Tuning a nanobody against a lambda repressor-like DNA-binding protein

A phenylalanine on one helix stands out at this site on a lambda repressor-like DNA-binding protein. Its aromatic ring shares the surface with leucines, a loop asparagine and glutamates. All structures and binding effects here are computed predictions, not measurements.

Target: MQTLAEIIKEYRSEHNLSLREFSNLCGVSHTYIDKIEKNRDPRNGKAVEPTLDMLEKMSFGLNLTLKELLTKLGKIQPNTQQDDELLKKVNSKEDNEVNELINRLASLDSDDKNAIKKMIDNAYYKAVNTKKE

Starting nanobody: QVQLQESGGGLVQPGGSLRLSCAASGSISGILTIGWYRQAPGKQREQVATINSRGMTMYADSVKGRFTISRDNAKNTVYLQMNSLKPEDTAVYYCNAFSKDSRGRYVESWGQGTQVTVSS

Folding the sequences together gives this model.
């Protein structure tokens, strides 16, 4: 599990985004993002506690759903073991194309989702068995 | 580079509707967000509605429930449906795109703007 500061810093570094550029993507002030990354309100020295509205804005800038962000923060639990495996793939910094596919899959109804899962499982098992030969 | 062309502005009575269009061209594969900002005379430019690469939307509180952003990927065009217009919505509306170029650099692109005027 990660802190919000870690998630934002990692995303900005991975995408070579300045603080101002990231704040513009979120629609949040760069001063507020700076407070989050420092994990301290300079006025009182306490940790910054974003509202759900602010987390939703930051999730938009991170290209994550609010559910995905809250899961990364450890605020909610994944629903299934399949969701756990998808979440681990979403946490991969090296595979943005896979992350986009996982996000699209998450928006499908359950019948379509299950059909695609079966196709992925079949292809995966074939690839693993071929590799060992 | 991304090029943006707005259309659909005009004069409308309070309670009326307009639909703005923003056609994107050029290096469009790198667009991360595209959407609408507005600037009233004597005020700062403000975000109105934005859509990202996953199709998620973000709206200013003042327009939630009245404005709807949508995207037509086949036409590379973003629309802003503006319903229940108020005099306070009077502004120049700008299309904005934030994109990553082929070298991985971030570029912000703006259209020239289209005037929306809401008056009785």

Numbering runs sequentially along each chain, not by an antibody scheme. The nanobody's CDR2 loop initially covers the target's Phe60 and the loop from Asn63 to Thr65. CDR1 meets the target's Leu25 and Phe60, while CDR3 lies against His15, Leu17, Glu21 and Leu25. Every replacement is made in the nanobody, on the running best.

1. What does Asn52His do in CDR2? It is predicted to diminish binding. Asn52 rests against the target's Phe60 and hydrogen-bonds to both that residue's backbone and Asn63. The histidine variant cannot be placed reliably, but a ring may struggle to reproduce the small amide's bonding geometry.

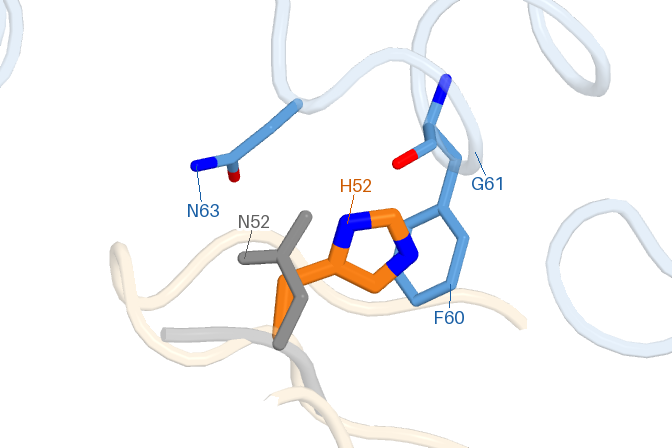
Asn52His laid onto the earlier pose near the target's Phe60 and Asn63, with the old side chain gray, the new one orange and target residues blue. Here and below, any dashes link polar atoms that lie close in one sampled model; the description keeps to bonds found in a majority of the models.

2. How does Ser53His fare next door? It underperforms in silico. Ser53 makes another hydrogen bond to the target's Asn63. With no dependable pose for the variant, loss of that short hydroxyl link is only a plausible explanation.

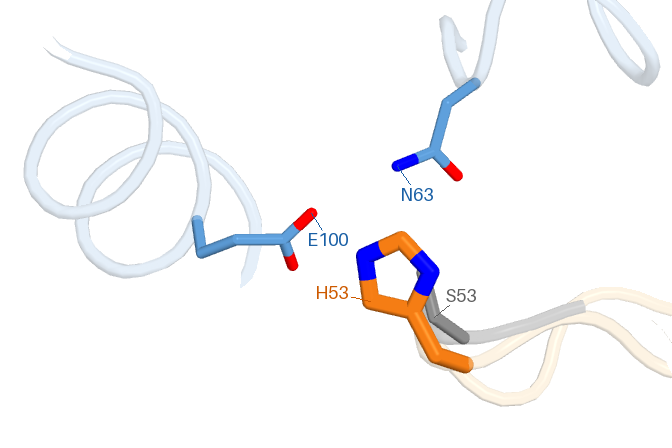
Ser53His on the earlier pose, with the target's Asn63 and Glu100.

3. What about a flexible, charged side chain, with Asn52Lys? The variant ranks worse, and its placement is uncertain. Lysine donates hydrogen bonds but cannot accept them, and it reaches farther than asparagine. Both replacements here suggest that the compact amide suits the target's Phe60 and Asn63.

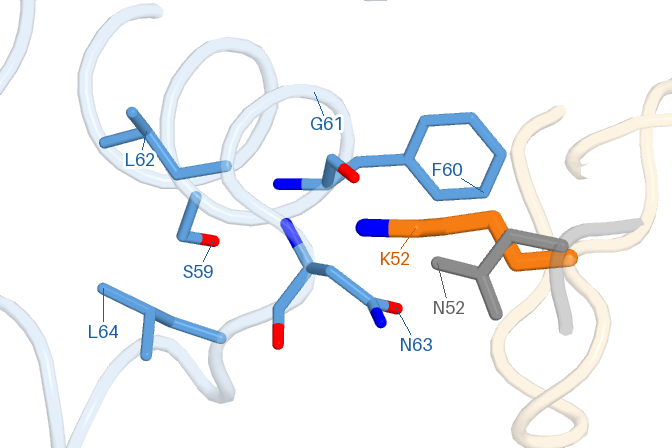
Asn52Lys on the earlier pose, with the target's Ser59 through Leu64.

4. Does Thr50Ser change the picture? It ranks about the same, so the starting design stays. Thr50 in CDR2 leans on the target's Phe60, and serine lacks its methyl group. That methyl appears dispensable, though the variant's pose is too uncertain to say what serine touches.

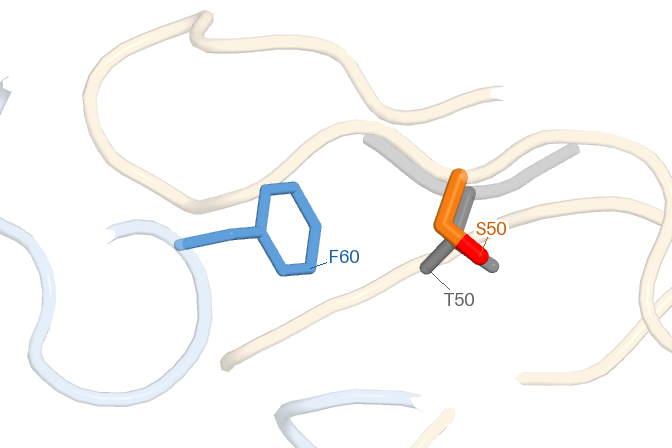
Thr50Ser beside the target's Phe60.

5. How does an aromatic group do, with Ser53Phe? Predicted binding diminishes. Phenylalanine has no side-chain group to take over serine's hydrogen bond with the target's Asn63. No trustworthy pose emerges to show where the ring goes.

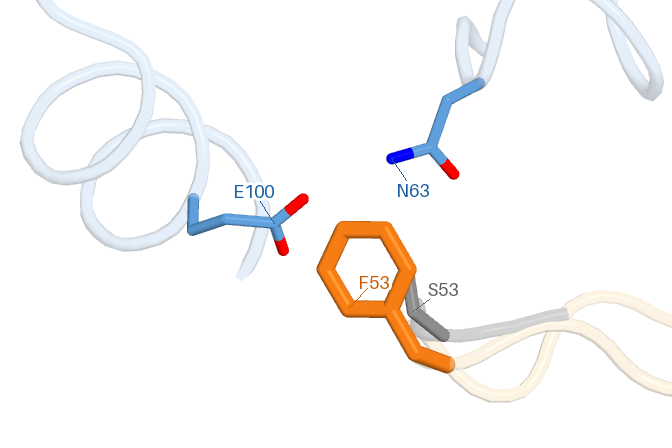
Ser53Phe on the earlier pose, near the target's Asn63 and Glu100.

6. And removing that side chain, with Ser53Gly? This variant ranks worse, again without a settled pose. Since small and large replacements both underperform, crowding cannot be the whole story. The likely common cause is losing the hydroxyl that meets the target's Asn63.

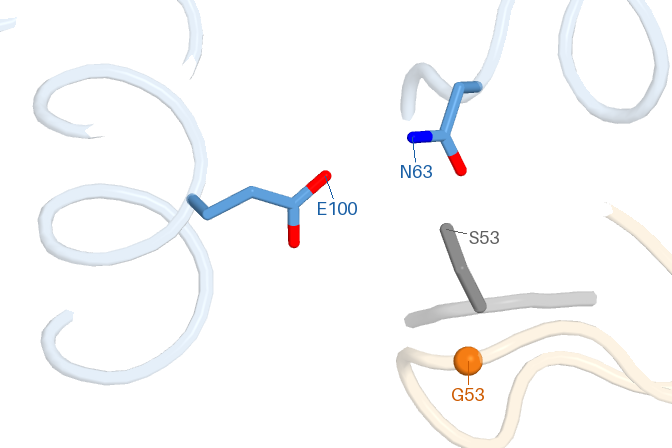
Ser53Gly on the earlier pose, alongside the target's Asn63 and Glu100.

7. What follows from Arg54Gln? It underperforms the running best in silico. Arg54 in CDR2 lies against the target's Asn63, hydrogen-bonds to its backbone and forms a salt bridge with Glu68. The new contacts are unresolved, but shorter, neutral glutamine cannot supply that charge pairing.

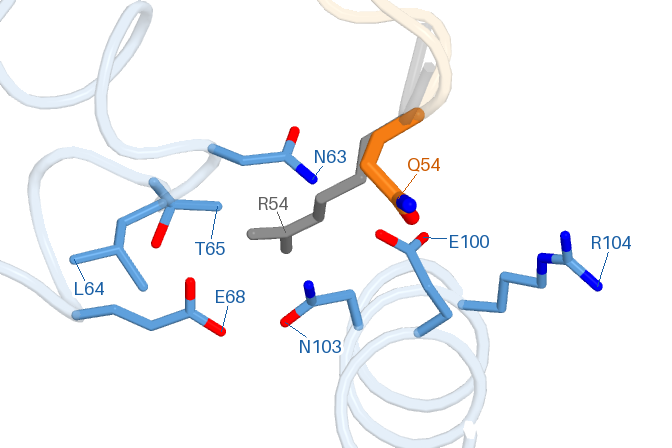
Arg54Gln on the earlier pose, with target residues including Asn63, Thr65 and Glu68.

8. Does Ile51Val matter? Predicted binding is essentially unchanged, and the replacement is not kept. Both side chains only graze the target's Phe60, so trimming a carbon from this CDR2 residue probably leaves the interface much as it was.

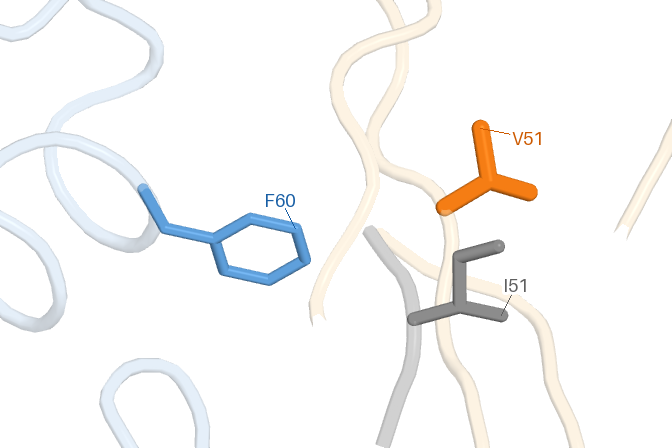
Ile51Val near the target's Phe60.

9. What happens with Thr57Ile? It ranks level with the running best and is set aside. Either residue at this CDR2 position just brushes the target's Phe60. The pose does shift: the nanobody's Met58 loses contact with the target's Cys26, and its Asp61 approaches the target's similarly charged Asp53, with no evident net cost.

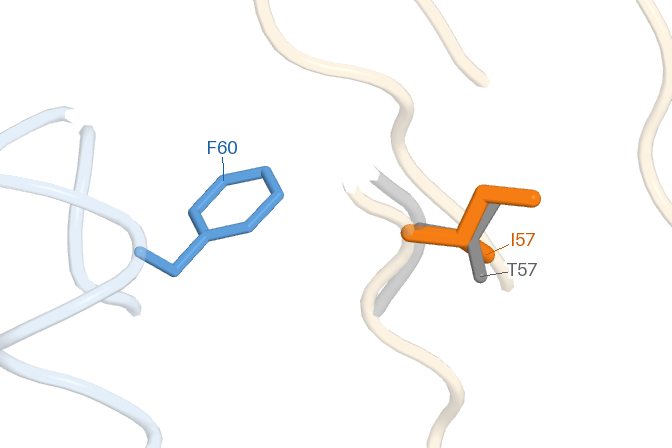
Thr57Ile by the target's Phe60, with the old binder laid onto the new pose.

10. How does Met56Leu compare? It is predicted to boost binding and becomes the running best. Methionine in CDR2 touches the target's Phe60, Asn63, Leu64 and Thr65, whereas leucine keeps only Leu64 and Thr65. The nanobody's Asp61 also nears the target's Asp53. These contacts do not explain the gain, though a less flexible hydrophobic side chain may settle more readily here.

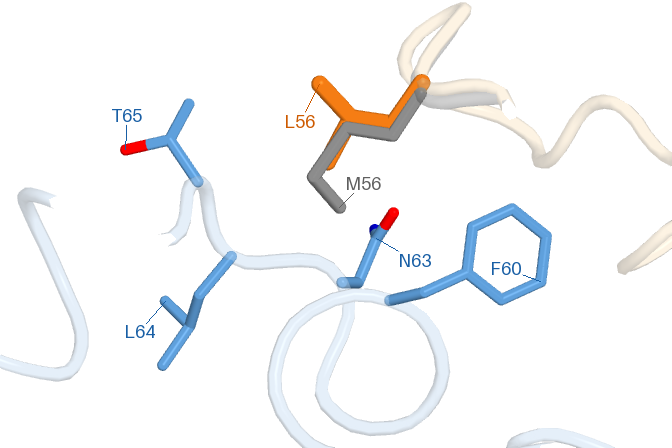
Met56Leu with the target's Phe60, Asn63, Leu64 and Thr65, the old binder laid onto the new pose.

11. What does Gly104Arg do in CDR3? It outperforms the running best in silico and is carried forward with Leu56. Glycine has no consistent target contact, and arginine only skims the target's His15 and Asn16. Meanwhile, the nanobody's Phe98 loses contact with the target's Glu21, and its Tyr106 loses a hydrogen bond to the His15 backbone. The contacts leave this gain unexplained.

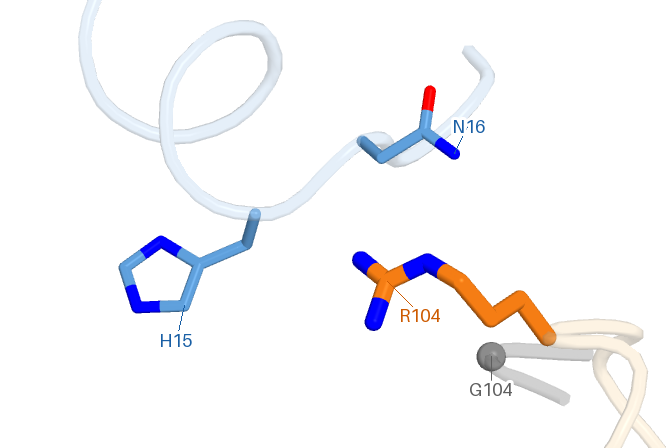
Gly104Arg near the target's His15 and Asn16.

12. How does Thr33Ile play out in CDR1? It ranks worse and is dropped. In the running best, Thr33 sits against the target's Phe60, and isoleucine reaches both Phe60 and Leu25. The added hydrophobic contact brings no predicted benefit, perhaps because this spot suits threonine's smaller size or its hydroxyl.

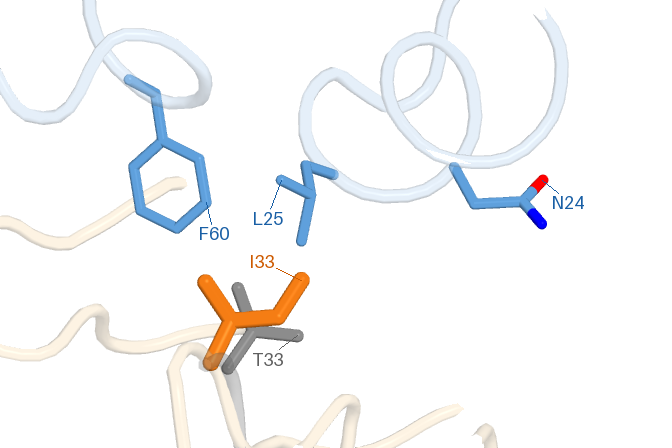
Thr33Ile with the target's Asn24, Leu25 and Phe60.

13. What comes of Arg54Leu? It is predicted to diminish binding sharply, and no reliable pose is found. Leucine's side chain can replace neither the hydrogen bond to the target's Asn63 backbone nor the salt bridge with Glu68. Together with the glutamine result, this suggests that arginine's reach and charge matter.

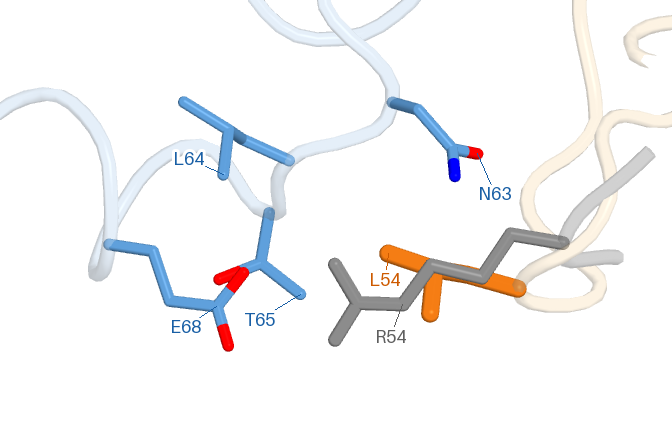
Arg54Leu with the target's Asn63, Leu64, Thr65 and Glu68.

14. What is the effect of Phe98Lys in CDR3? The variant ranks better and becomes the running best, retaining Leu56 and Arg104. Phenylalanine now lies against the target's Asn24 and Leu25, and lysine meets the same pair. Its carbon chain may cover Leu25 while its charged tip suits the polar surroundings, but no new salt bridge appears to account for the gain.

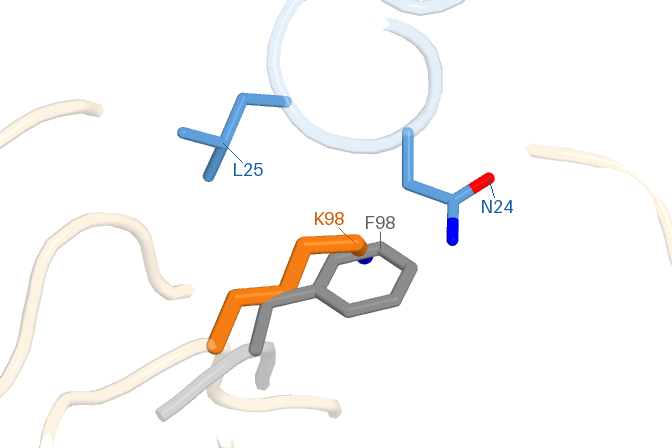
Phe98Lys beside the target's Asn24 and Leu25.

15. What does Thr50Ala do? Predicted binding holds about steady, so the running best stands. Alanine still touches the target's Phe60, while the nanobody's Asp61 comes near the target's Asp53. As with serine, a smaller side chain seems tolerated here without offering an advantage.

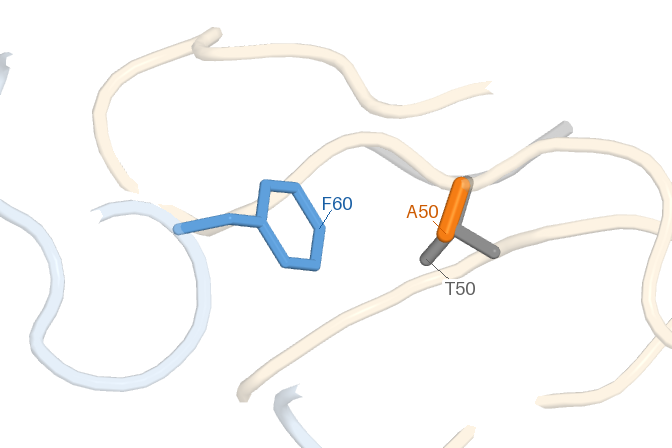
Thr50Ala next to the target's Phe60.

The best design overall carries Met56Leu + Phe98Lys + Gly104Arg. It ranks far better than the start, with moderate confidence in its predicted interface.

Final nanobody: QVQLQESGGGLVQPGGSLRLSCAASGSISGILTIGWYRQAPGKQREQVATINSRGLTMYADSVKGRFTISRDNAKNTVYLQMNSLKPEDTAVYYCNAKSKDSRRRYVESWGQGTQVTVSS

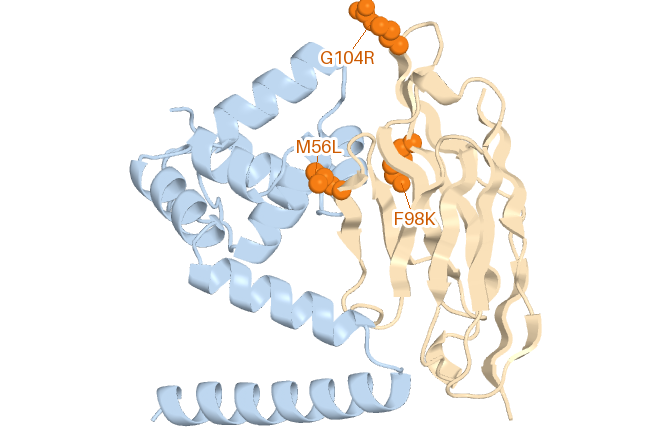
The final complex, with the target pale blue, the nanobody pale orange and side chains that differ from the start as orange spheres.

For this target, the predictions favor a precise polar CDR2 motif: an amide at Asn52 and a hydroxyl at Ser53 facing the target's Asn63, and a long, positive Arg54 reaching its Glu68. Around the motif, the nanobody's Thr33, Thr50 and Met58 rest on the target's Phe60, with Met58 also meeting Cys26. Position 50 tolerates small side chains, and leucine is favored over methionine at 56, against the target's Leu64 and Thr65.

Across the site, the nanobody's Leu32, Lys98 and Tyr106 cover the target's Leu25, and its Lys100 hydrogen-bonds to the His15 backbone. The predictions prefer lysine at 98 and arginine at 104, although the contacts do not establish why. They argue against disturbing positions 52 to 54, especially with leucine at 54, and against enlarging Thr33 to isoleucine simply to touch more of the target.